Biochemist: The site on this phosphopantetheine adenylyltransferase from Spirochaetota mixes greasy helical side chains with charged and polar groups. How does a 94-residue minibinder cover the former while accommodating the latter?

The target sequence is: MPTALYPGSFDPITMGHIDIIRRASQIFDDLVIGVIHNPNKKSLFSLEKRKEMVREFLKDDKINAKVVSFEGLLVNFVKENKIKVIIRGLRATTDFEYELTLSLMNKELYPEQETIFLMASSQYSFVSSNLMKEVFNYNGDISKYVPPKVLEEMKKLKQ

The starting binder is: GRVRIERIRRAYTDEASFERVTYENGSSITVINDEGQIFILLRSPEGERRVIAALDDDEAVERAIREALRFLREHGGDDDQLEAVEIAVRLVRQ

Co-folded model of the target and the binder:
């Protein structure tokens, strides 16, 4: 069974991400959650906090997956680690032409890998990290769409 | 001759920054920003493809643009297509 990578910023991890991780873990025995480190992009949480929150979810749900971080081109990380599968989630708001094009570009750069798409459950089809941050900033209730520990950490940032 | 645009497609979401220009001669320019990775996909009128990837920093992007412009010149790209690469890269970096 090949190693599968689910890459993302996870800033923060949402129930949409969790839905994909749960389903991927039932398909792939060797699942890696790759937290992207982009030093040129402002994030809500530090890299280490984002990795911690993913690890806490995996522990609570008893999912046997590795959590790593990487920076640089995804294709180079995939080559260096002999990863054969990249997992991406599709939601109702996803631009499929974008996702198809990205997968073809990655395939051109490293032909040994494949991109596999998992469709979001309908209840999470509009959930994103950025939308959750925006709704939270306007004092909206996001408790159904992020883990309780994530909500606690977001509340700490407001003080 | 100037190459006529057949279609322009744009997508800007939380998770996507995407510009594509398709030309009537079958050539195309596609630029994507995915989590700070800039991709440029070029297709010549003859169907030859070039994928260029760079991290979203000024020096890497400048090198990527120069490589893209070289490909376009080698395959008959006109000045409007050369400019379209630079504009598309700027738009996905915003």
């Amino acid at each position: 069974m090949p190693t599968a990578l689910y890459p993302g910023s996870f800033d923060p991890i949402t129930m949409g991400h969790i839905d994909i991780i749960r389903r991927a873990s039932q398909i792939f025995d060797d699942l890696v959650i790759g937290v992207i480190h982009n030093p040129n992009k402002k994030s809500l949480f530090s890299l280490e906090k984002r990795k911690e929150m993913v690890r806490e979810f995996l522990k609570d749900d008893k999912i046997n997956a590795k959590v790593v971080s990487f920076e640089g081109l995804l294709v180079n990380f995939v080559k260096e680690n002999k990863i054969k599968v990249i997992i991406r989630g599709l939601r109702a708001t996803t631009d499929f032409e974008y996702e198809l094009t990205l997968s073809l570009m990655n395939k051109e750069l490293y032909p040994e890998q494949e991109t596999i798409f998992l469709m979001a459950s309908s209840q999470y089809s509009f959930v994103s990290s950025n939308l959750m941050k925006e709704v939270f900033n306007y004092n909206g209730d996001i408790s159904k769409y992020v883990p309780p520990k994530v909500l606690e950490e977001m509340k700490k940032l407001k003080q | 001759g100037r190459v006529r645009i057949e279609r322009i497609r744009r997508a800007y979401t939380d998770e996507a920054s995407f510009e594509r220009v398709t030309y009537e001669n079958g050539s195309s320019i596609t630029v994507i920003n995915d989590e700070g990775q800039i991709f440029i996909l070029l297709r010549s009128p003859e169907g030859e493809r070039r994928v260029i990837a760079a991290l979203d920093d000024d020096e890497a992007v400048e090198r990527a643009i120069r490589e893209a412009l070289r490909f376009l010149r080698e395959h008959g790209g006109d000045d409007d297509q050369l400019e379209a690469v630079e504009i598309a890269v700027r738009l996905v970096r915003q």

Structural biologist: We can compare each mutated binder with the incumbent, the best design so far. All structures and binding effects here are computed, and only experiments could confirm them.

Biochemist: The first step is D56K. The binder's loop residue Asp56 has a backbone hydrogen bond with target Asn40. Does binding go down?

Structural biologist: Yes, the prediction goes down, so Asp56 stays. Lysine only grazes target Asn40, and the lost hydrogen bond may be the cost.

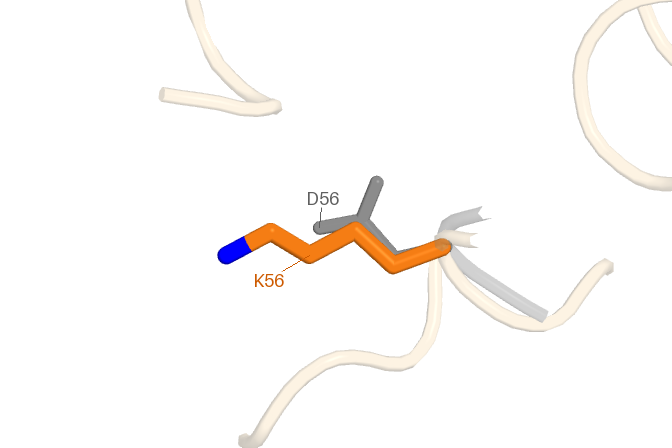
Close-up of D56K, with no target residue near enough to draw; in close-ups the old side chain is gray, the new one orange and target residues blue. Dashes in these pictures mark polar contacts in a single prediction; the discussion ignores those that don't recur across predictions.

Biochemist: Binder Ile32, on strand 3, rests against target Tyr98, Thr101, Leu102 and Met105. What does I32W do?

Structural biologist: It greatly weakens predicted binding and is discarded. Tryptophan hydrogen-bonds to target Asp95 and lies against Glu97, Tyr98 and Thr101, leaving Leu102 and Met105. The binder shifts, and its Arg9 loses its salt bridges. The ring is probably too bulky here.

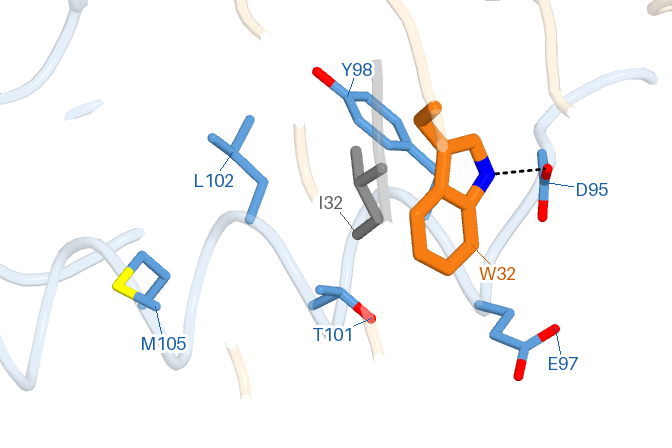
I32W with target Asp95, Glu97, Tyr98, Thr101, Leu102 and Met105.

Biochemist: That Arg9, on strand 1, forms salt bridges with target Asp95 and Glu97. Would you keep R9E or drop it?

Structural biologist: Drop it; predicted binding suffers. Glutamate finds no lasting contact, and binder Phe18 leaves target Glu97. The acidic patch presumably needs a positive partner.

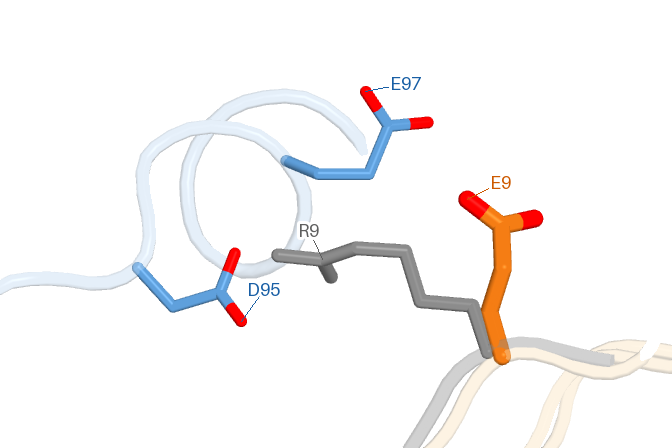
R9E with target Asp95 and Glu97.

Biochemist: Binder Asp14, in a loop, touches target Asn130, while Phe39 on strand 4 covers target Leu102, Met105 and Leu109. Does D14G/F39V push affinity up or down?

Structural biologist: Sharply down in the model, so neither is kept. Glycine hardly reaches target Asn130, valine retains only Met105, and binder Arg9 loses its salt bridges. Both side chains may be too short, but the blame cannot be divided.

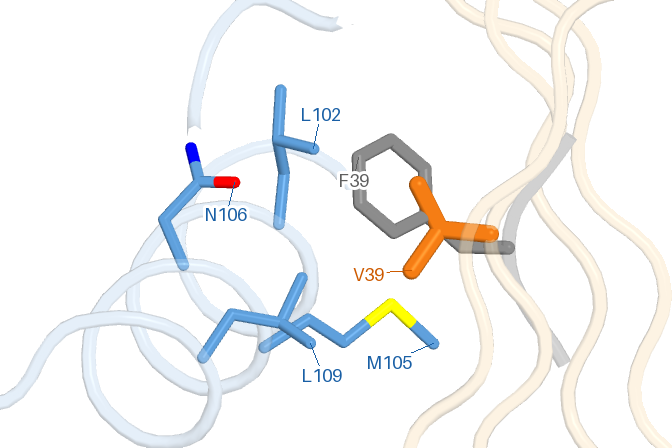
F39V with target Leu102, Met105, Asn106 and Leu109.

Biochemist: Binder Ala16, on strand 2, sits against target Tyr98, and Ile40 on strand 4 brushes target Met105. Does A16L/I40F bind more tightly or more loosely than the incumbent?

Structural biologist: Much more loosely, by prediction, and it is set aside. Both positions keep their partners, but binder Asp14, Glu15 and Arg20 lose interactions with target Asn130, Arg91 and Thr101, respectively. Added bulk at either position might disturb the fit.

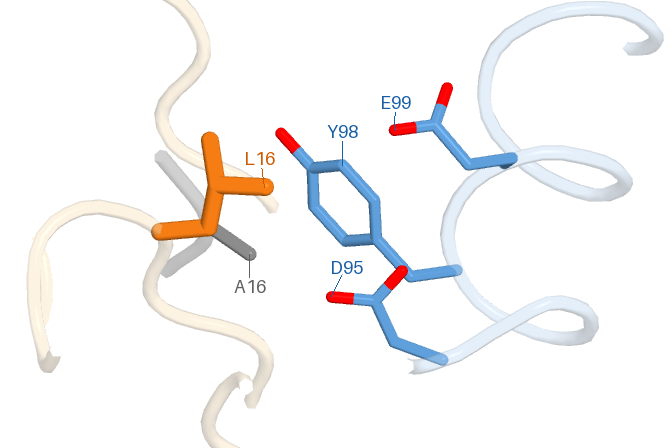
A16L with target Asp95, Tyr98 and Glu99.

Biochemist: Binder Ser17, on strand 2, skims target Tyr98. Gln37, on strand 4, lies against target Leu73 and Leu74 and hydrogen-bonds to the Leu74 backbone. After S17T/Q37K, does binding fall?

Structural biologist: Yes, the computed drop is large, and the incumbent stands. Threonine has no stable contact. Lysine lies on target Gly72 and Leu73 without the hydrogen bond, and binder Asp34 loses its salt bridge to target Arg88. Those losses may matter, though neither mutation is isolated.

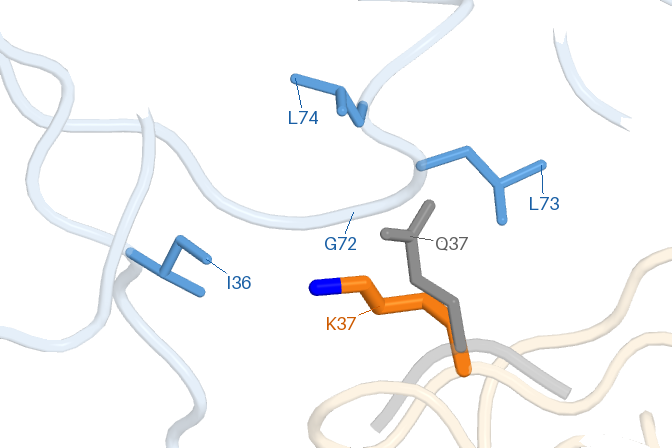
Q37K with target Ile36, Gly72, Leu73 and Leu74.

Biochemist: Binder Glu15, in a loop, pairs with target Arg91 and has a backbone hydrogen bond with Tyr98. Binder Asp34, on strand 3, pairs with target Arg88, hydrogen-bonds to Tyr98 and touches Leu102. What does E15D/D34F do?

Structural biologist: It strengthens predicted binding and becomes the incumbent. Binder Asp15 keeps the salt bridge to target Arg91, while Phe34 nestles among target Ile36, Leu74, Arg88 and Leu102. Burying that largely greasy surface may outweigh the lost polar bonds, but the credit belongs to the pair.

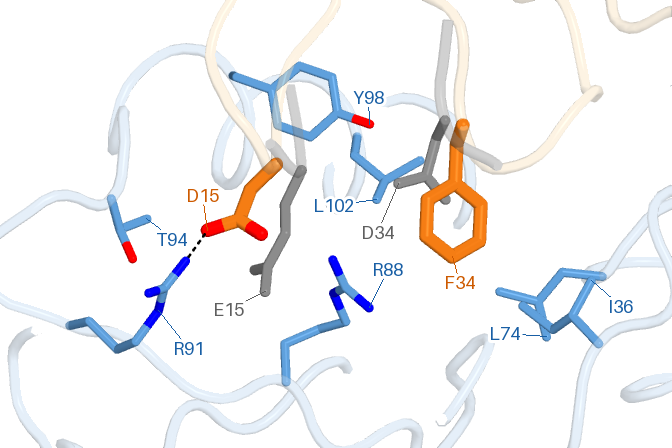
E15D/D34F with target Ile36, Leu74, Arg88, Arg91, Thr94, Tyr98 and Leu102.

Biochemist: In this incumbent, binder Ile32 touches target Tyr98, Leu102 and Met105. Keep I32L or drop it?

Structural biologist: Keep it; predicted binding improves, giving a new incumbent. Leucine holds those contacts and also reaches target Thr101. Branching farther from the backbone seems to fit this helix face better, without tryptophan's bulk.

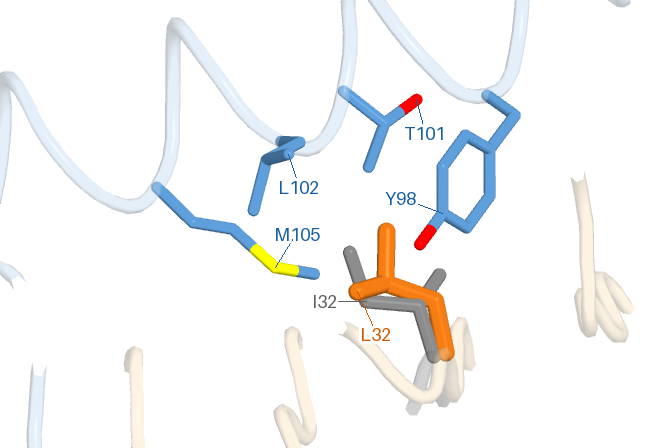
I32L with target Tyr98, Thr101, Leu102 and Met105.

Biochemist: Binder Gln37 still lies on target Leu73 and Leu74, bonded to the latter's backbone, and Leu55 on strand 5 covers target Gly72 and Leu73. Does Q37E/L55E move affinity up or down?

Structural biologist: Neither way, the model suggests, so the incumbent stays. Binder Glu37 keeps the hydrogen bond and target Leu73, and Glu55 covers what leucine did. Binder Phe39 and Asp56 pick up target Asn106 and Asn38, respectively, without net benefit. This edge may be exposed enough to tolerate charge.

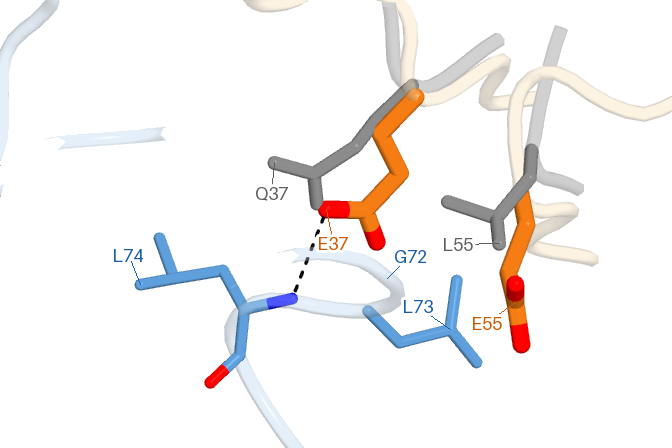
Q37E/L55E with target Gly72, Leu73 and Leu74.

Biochemist: Binder Thr30, on strand 3, touches target Met105. Is T30L tighter or looser than the incumbent?

Structural biologist: Looser, as computed, so threonine remains. Leucine contacts target Thr101 instead, and binder Phe18 and Arg20 lose their hold on it. New contacts with target Thr93 and Asp95 evidently do not compensate. Leucine probably crowds its neighbors.

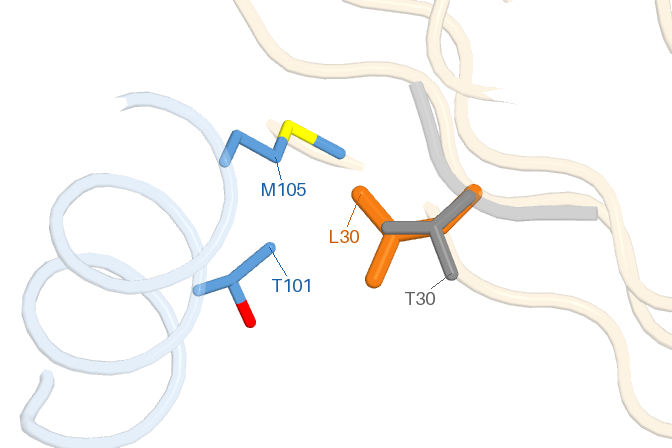
T30L with target Thr101 and Met105.

Biochemist: Take Q37E alone, replacing the binder glutamine that meets target Leu73 and Leu74. Does binding go down?

Structural biologist: No, the prediction stays level, and Gln37 is retained. Glutamate loses the packing against target Leu74 but keeps the backbone hydrogen bond. An oxygen able to accept that bond, which lysine lacks, may be what counts.

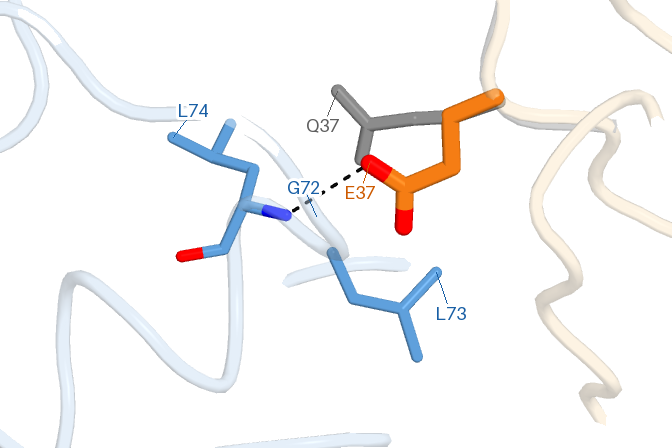
Q37E with target Gly72, Leu73 and Leu74.

Biochemist: Binder Arg9 still pairs with target Asp95 and Glu97. What does R9L do?

Structural biologist: It weakens modelled binding and is dropped. Leucine touches target Glu97 but cannot form salt bridges, and binder Phe18 slips off target Thr101. Together with R9E, this suggests that the positive charge itself matters.

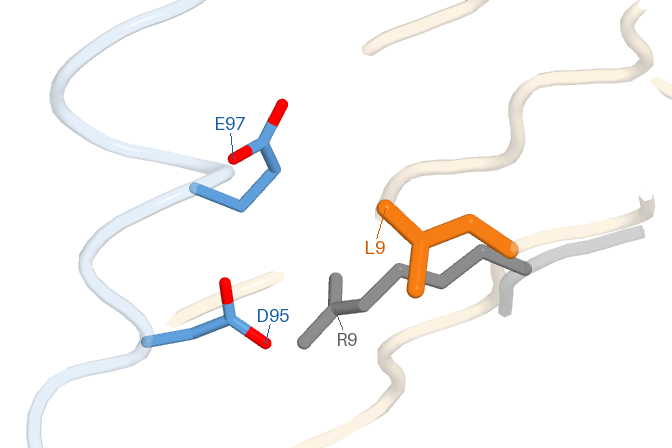
R9L with target Asp95 and Glu97.

Biochemist: Binder Ser17 makes only glancing contact with target Tyr98. Would you keep S17W?

Structural biologist: Drop it; predicted binding suffers. Tryptophan gets no better grip on target Tyr98, and binder Phe34 loses target Leu74. The contacts do not explain how one change leads to the other.

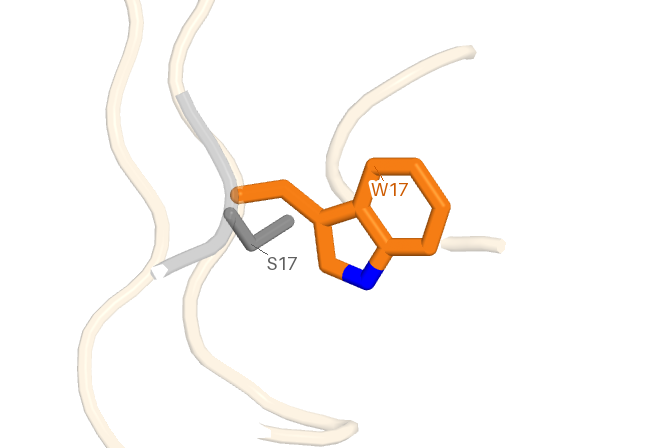
S17W, with no target residue near enough to draw.

Biochemist: Binder Phe39 covers target Leu102, Met105 and Leu109. Does F39Q send affinity up or down?

Structural biologist: Up, in the prediction, and it becomes the incumbent. Glutamine gives up the target's leucines, stays against Met105 and hydrogen-bonds to Asn106. Its amide probably supplies a polar partner that neither phenylalanine nor valine can offer.

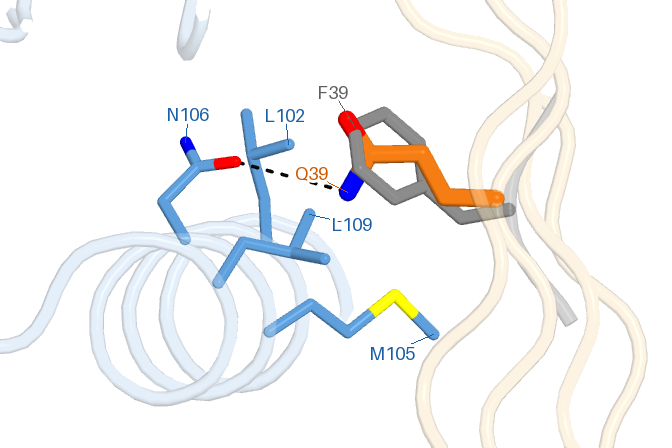
F39Q with target Leu102, Met105, Asn106 and Leu109.

Biochemist: Binder Leu41, on strand 4, rests on target Met105. Does L41M bind more tightly or more loosely?

Structural biologist: Neither; it is predicted to bind about as well, so leucine stays. Methionine makes the same contact, and binder Ala16 gains target Asp95 to no clear effect. Either greasy side chain seems adequate.

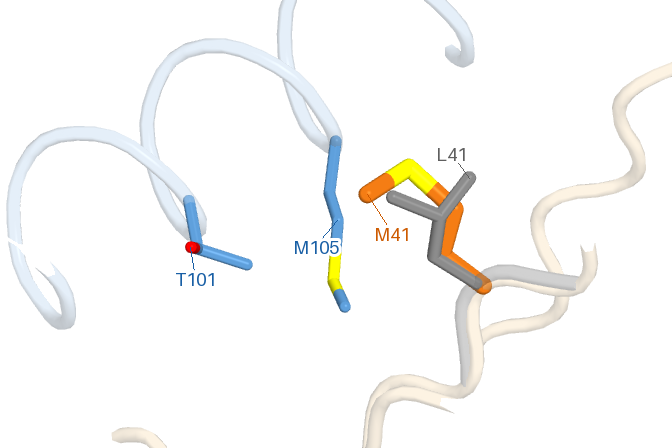
L41M with target Thr101 and Met105.

Biochemist: Which design comes out best overall?

Structural biologist: The one carrying E15D/I32L/D34F/F39Q. Its predicted binding is far better than the starting design's, and its interface is modelled with confidence.

Its sequence is: GRVRIERIRRAYTDDASFERVTYENGSSITVLNFEGQIQILLRSPEGERRVIAALDDDEAVERAIREALRFLREHGGDDDQLEAVEIAVRLVRQ

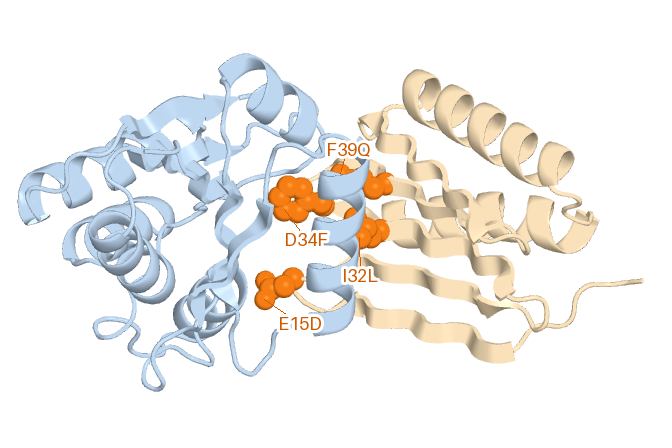
The whole final complex, with the target pale blue, the binder pale orange and side chains that differ from the start as orange spheres.

Biochemist: So what does this target want from a binder?

Structural biologist: The predictions favor a greasy core with well-matched polar partners. Binder Leu32 fits the target helix from Tyr98 to Met105, supported by Phe18 and by Leu41 or a methionine. Binder Phe34, favored together with Asp15, fills the patch around target Ile36, Leu74 and Leu102.

Around that core, they favor a positive binder Arg9 against target Asp95 and Glu97, an acid at binder position 15 against target Arg91, and binder Gln39 bonding to target Asn106. Binder position 37 takes glutamine or glutamate facing the target's Leu74 backbone.

They disfavor tryptophan at binder positions 17 and 32, leucine at 30, lysine at 56, and removing the positive charge at 9. D14G/F39V, A16L/I40F and S17T/Q37K are also best avoided, though the evidence is against each pair as a whole.